The target is a DinI family protein from Serratia. The site combines a helical surface, where hydrophobic side chains sit among charged ones, with neighbouring loops.

Target sequence: MNIQIKVDNNLFDNLSEKAREAMLDELQTRVHEVYPASHLTVIAGLNDKTEIVASDFFNDVEAKLTVQEIVDDVILHGHWRNA

The starting design, an 85-residue minibinder: SAIAEFRIKRDNRLLLIKYISLLDELYEQVPKMKLSDAIDEFNEIVAGFEKALSDSILSKAEKQEQLANFEKQAGLVREKMREAA

Computed backbone of the complex, before any changes:
């Protein structure tokens, strides 16, 4: 079970190093609460929107949608925003 | 409020998805573990899913959808354990 999060290029580039680390830590925590056995990679995306790639799940489409929902919540409301 | 209910339903759904994902992992691990341990883990996952479903405020249709997803994956794990017996 593999997940790649390609973070919105504009968001990622405008964050301090500490804010990036806090966001990555929160993403890892929140995703592993749902998919504890998943391998998560978070990178700077090439686009102005965050993209999710999921592979080797029972249902990759459902995993992608679930992770997208988690990521949207973290970006908008996550604790990293106070770092 | 409507916002609070939406958040609770989301958290309920995510917890059910977690139990389904634990079945997905168990499916891969059955050949690598003692059968009695696999059966014990399977029963714990079933109990956890049943409690999470019972405690949720999801609609009847949403509960039926999650139960169907769980039962499909649970069937695959049971067949995998049967093959290992």

All structures here, and every rise or fall in affinity, come from computation and have not been checked by experiment.

Binder helix 1 supplies most of the starting interface. Its Arg10 and Arg13 form salt bridges with target Asp73 and Glu69, respectively, while its Leu14, Ile17 and Lys18 gather around target Val34. Further along, binder Ser21 and Asp24 hydrogen-bond to the target backbone at Val34 and Phe58, and binder Glu25 rests against target Ala37. From helix 3, Gln73 also touches target Phe58. Each round modifies the baseline, meaning the best design so far.

Round 1 tries R10K/L14F, and predicted affinity falls. In the baseline, binder Arg10 lies against target Glu69 and Asp73, and binder Leu14 meets target Val34. Lysine keeps the charge but lacks arginine's broad hydrogen-bonding group, while phenylalanine needs more room than leucine. Either could matter, but the variant has no reliable modelled pose to settle it.

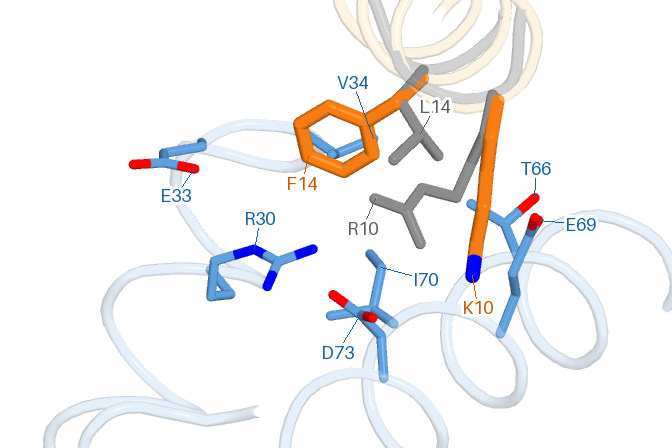
R10K/L14F overlaid on the baseline pose, with old side chains in gray, new ones in orange and target residues, including Val34, Glu69 and Asp73, in blue. Dashes in these pictures mark polar contacts in a single prediction; the description keeps to bonds found in a majority of the models.

With D24E/L76V in round 2, predicted affinity also falls. Binder Asp24 both touches target Phe58 and bonds to its backbone, a geometry that glutamate's extra carbon might upset. Leu76, on binder helix 3, has no stable target contact, though valine there could weaken the helix. Both ideas are inferences, since the variant cannot be placed with confidence.

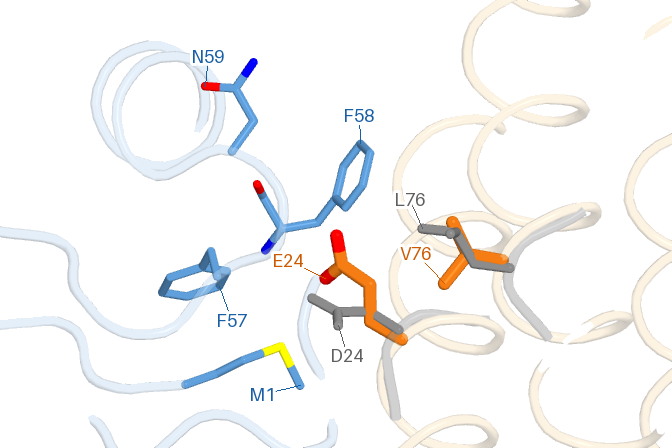
D24E/L76V on the baseline pose, near target Met1, Phe57 and Phe58.

Round 3, R13K/L14R/E25Q, lowers predicted affinity. These substitutions alter the binder's partners for target Glu69, Val34 and Ala37 all at once, and the new contacts are uncertain. Putting a charge beside the hydrophobic Val34 is a plausible cost, but it cannot be separated from the other changes.

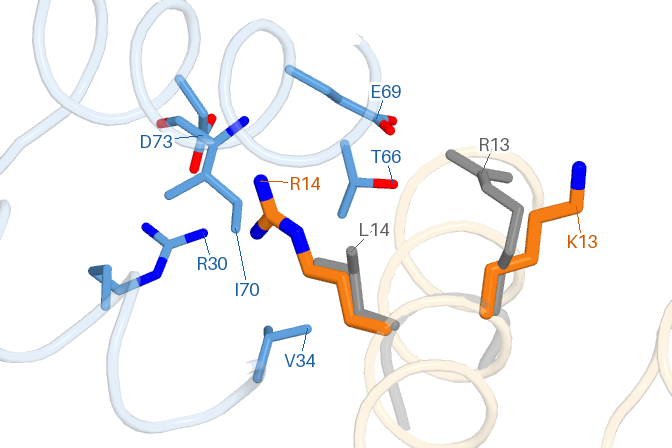
R13K and L14R on the baseline pose, with target Arg30, Val34 and Glu69.

Predicted affinity falls again for D24Y/E25F in round 4. Two small acids on binder helix 1, previously against target Phe58 and Ala37, become bulky aromatics. No dependable pose emerges, but tyrosine would probably struggle to reproduce aspartate's short-range hydrogen bond to the backbone.

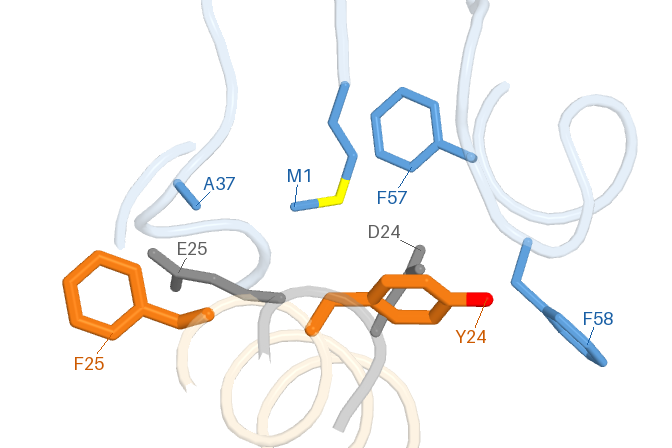
D24Y/E25F on the baseline pose, beside target Met1, Ala37 and Phe58.

Round 5 tests A47E, and predicted affinity is essentially unchanged. The position is on binder helix 2, where neither alanine nor glutamate keeps contact with the target. The substitution is not carried forward.

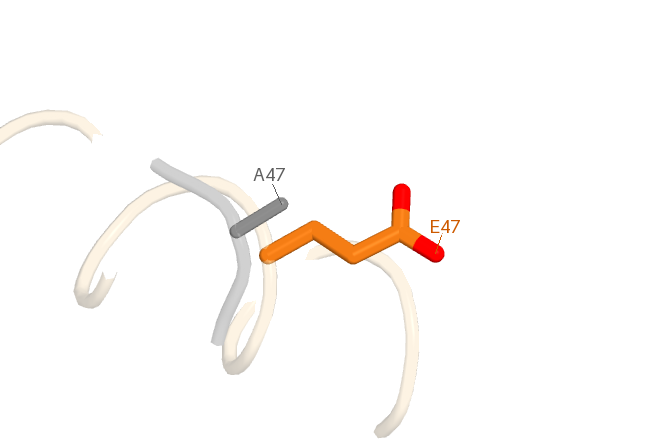
A47E, with no target residue close enough to draw.

A2E, in round 6, likewise leaves predicted affinity about level and is set aside. This residue belongs to binder helix 1, but sits at its very beginning, clear of the target before and after.

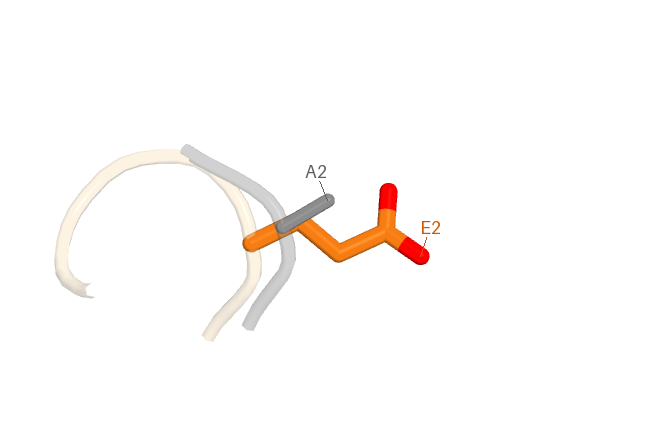
A2E, with no target residue within drawing range.

In round 7, R13W makes predicted affinity fall. Tryptophan cannot replace the salt bridge from binder Arg13 to target Glu69. The lost charge pair or the added bulk may be responsible, although where the ring ends up is unresolved.

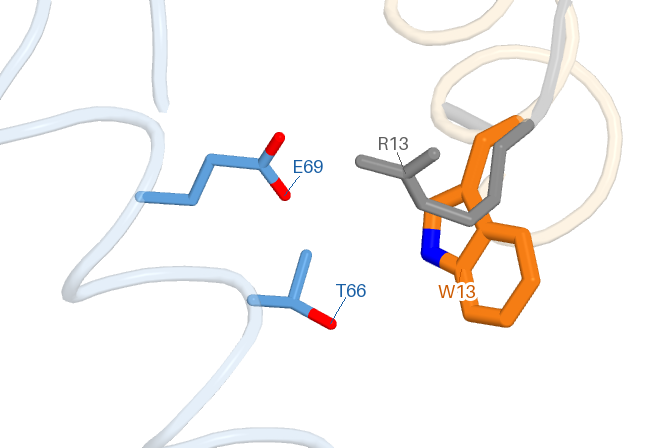
R13W on the baseline pose, next to target Thr66 and Glu69.

Round 8 introduces E25M, and predicted affinity drops. Binder Glu25 touches target Ala37, so a hydrophobic replacement looks reasonable on paper. Yet the variant finds no convincing bound arrangement, and the original contact does not explain why.

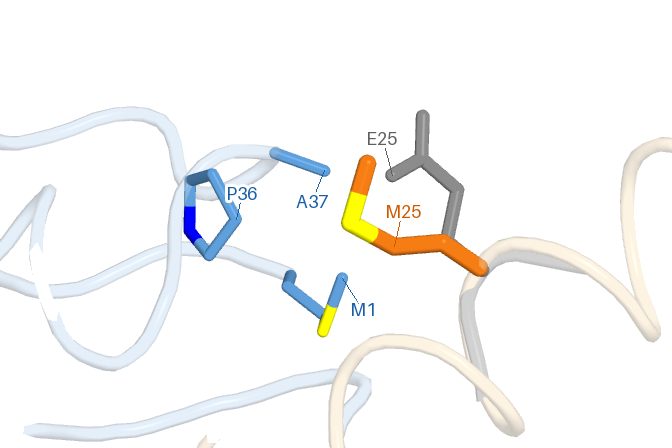
E25M on the baseline pose, with target Met1, Pro36 and Ala37.

L14K follows in round 9, with another fall in predicted affinity. Binder Leu14 offers target Val34 a branched, nonpolar surface, whereas lysine brings a charge that is costly to shield from water. Its contacts cannot be assigned, but together with the earlier variants containing arginine or phenylalanine here, the result suggests that both shape and hydrophobicity matter.

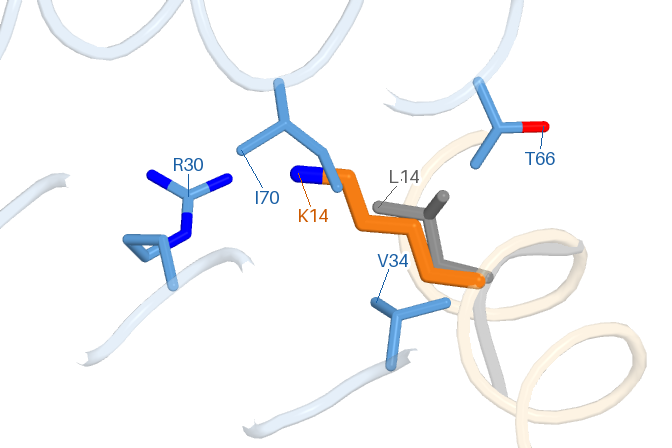
L14K on the baseline pose, among target Arg30, Val34, Thr66 and Ile70.

Round 10 makes E28K, and predicted affinity rises sharply. Glu28, on binder helix 1, has no lasting target contact, but Lys28 hydrogen-bonds to the backbone of target Asp56. Lysine can donate to a backbone carbonyl, which a charged glutamate cannot, and a positive charge probably suits this acidic loop residue too. The E28K variant becomes the baseline.

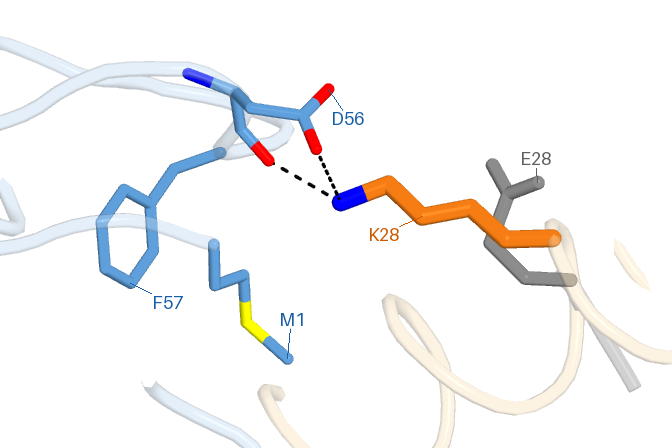
E28K with target Met1, Asp56 and Phe57.

For K18D/L22I in round 11, predicted affinity falls steeply. In the baseline, binder Lys18 and Leu22 lie against target Val34 and Pro36. Aspartate lacks lysine's long aliphatic stem, and isoleucine branches closer to the backbone than leucine, so both contacts could suffer. The modelled complex is too uncertain to confirm either.

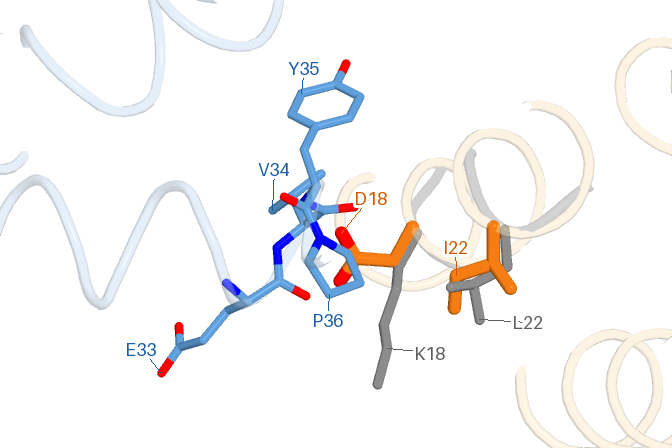
K18D/L22I on the baseline pose, along target Glu33, Val34, Tyr35 and Pro36.

Round 12, L14M/L22P, also brings a large fall in predicted affinity, with no trustworthy pose. It replaces the leucines that meet target Val34 and Pro36. Proline inside binder helix 1 is the natural suspect because it interrupts helical hydrogen bonding, though methionine may contribute.

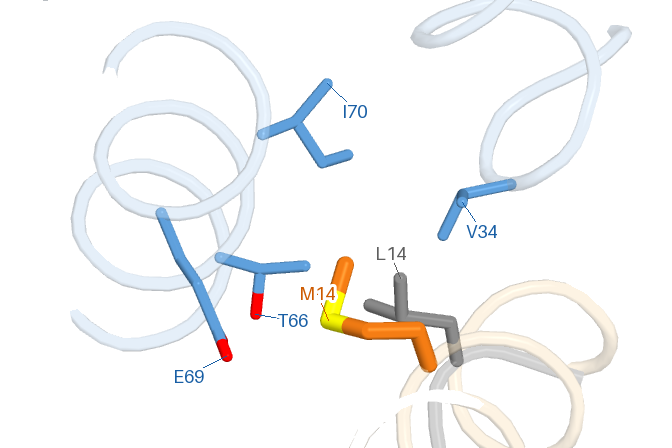
L14M on the baseline pose, near target Val34, Thr66 and Ile70.

K18D/E25D/K28R sends predicted affinity far down in round 13. It shortens the binder side chain touching target Val34 and the one touching target Met1 and Ala37, and it changes the donor to the target Asp56 backbone. The resulting contacts are unknown. Both variants carrying K18D fare very poorly, but neither isolates it.

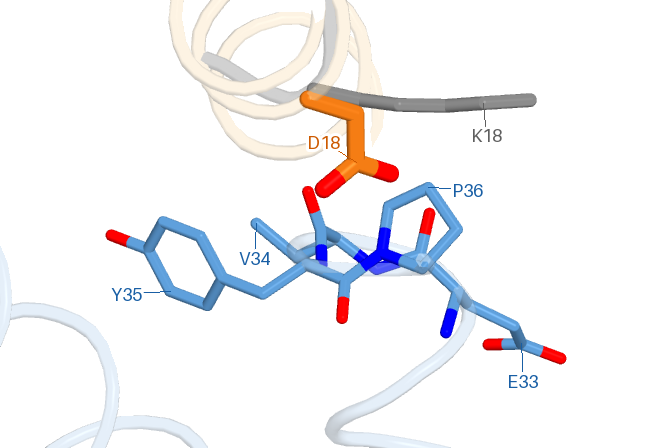
K18D on the baseline pose, facing target Glu33, Val34 and Tyr35.

Round 14 tests R10N/S21V, and predicted affinity falls a long way. Binder Arg10 sits near the like-charged target Arg30, but it also pairs with target Asp73, a salt bridge asparagine cannot make. Binder Ser21 tucks against target Tyr35 and bonds to the Val34 backbone through a hydroxyl that valine lacks. Losing these polar anchors is a likely explanation, though the variant's placement is unreliable.

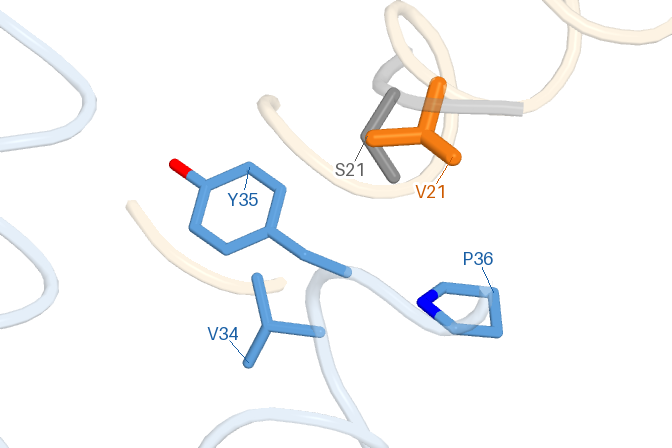
S21V with target Val34, Tyr35 and Pro36.

With L22F/K72F/Q73F in round 15, predicted affinity rises. Binder Phe22 keeps the contact with target Pro36. On helix 3, Phe72 loses the contact Lys72 had with target Phe58, while Phe73 takes over from glutamine against that ring. Aromatic packing at position 73 is an appealing explanation, but no substitution is tested alone. All three enter the baseline.

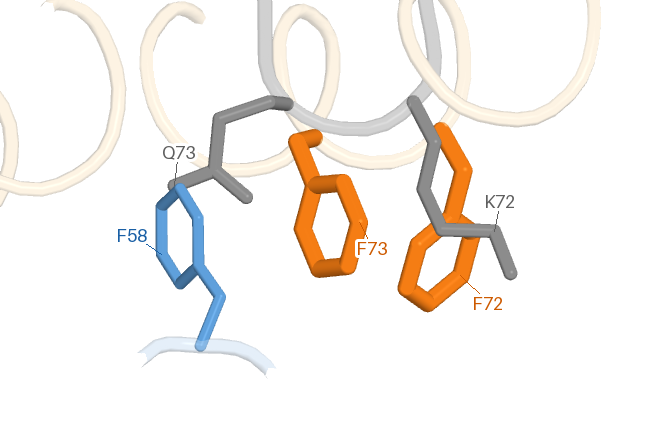
Q73F and K72F with target Phe58.

Round 16 applies F22L/E25H, and predicted affinity rises further. The restored binder Leu22 only grazes target Pro36, and binder His25 sits against target Ala37 as glutamate did. These contacts do not explain the gain, although it shows that Phe22 is dispensable in this combination. Both substitutions are kept.

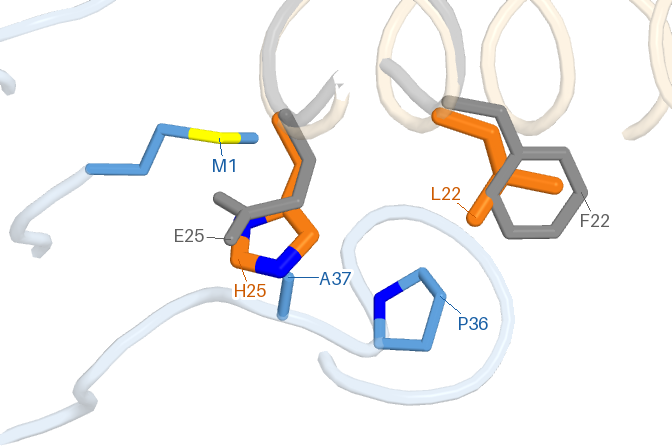
E25H and F22L with target Met1, Pro36 and Ala37.

The best design overall is this last one, E25H/E28K/K72F/Q73F relative to the start, and its predicted affinity is far higher than the starting design's.

Final sequence: SAIAEFRIKRDNRLLLIKYISLLDHLYKQVPKMKLSDAIDEFNEIVAGFEKALSDSILSKAEKQEQLANFEFFAGLVREKMREAA

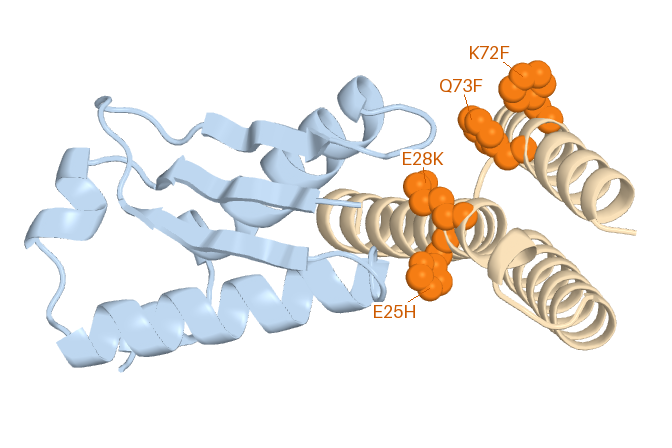
The whole final complex, with the target in pale blue, the binder in pale orange and side chains that differ from the start as orange spheres.

For this target, the predictions favor a binder helix with a nonpolar middle and well-placed polar anchors. Binder Leu14, Ile17 and the long Lys18 side chain cover target Val34, with Ile17 also reaching target Tyr35 and Thr66. Binder Arg10 supplies a positive partner for target Asp73. Arg13 is preferred over tryptophan in the starting binder, although its salt bridge is not among the final contacts.

The target backbone matters as well: the small hydroxyl of binder Ser21 bonds to it at Val34, the short acid Asp24 at Phe58, and Lys28 at Asp56, the last giving the clearest predicted gain from a single substitution. Binder Tyr27 and Phe73 provide aromatic surfaces for target Phe58, and His25 is accommodated against target Ala37.

The predictions argue against lysine at binder position 14, methionine at 25 and glutamate at 28. On the weaker evidence of combined substitutions, they also discourage aspartate at 18, proline within helix 1, and replacing Arg10, Ser21 or Asp24. Adding acids away from the interface, at positions 2 or 47, brings no predicted benefit.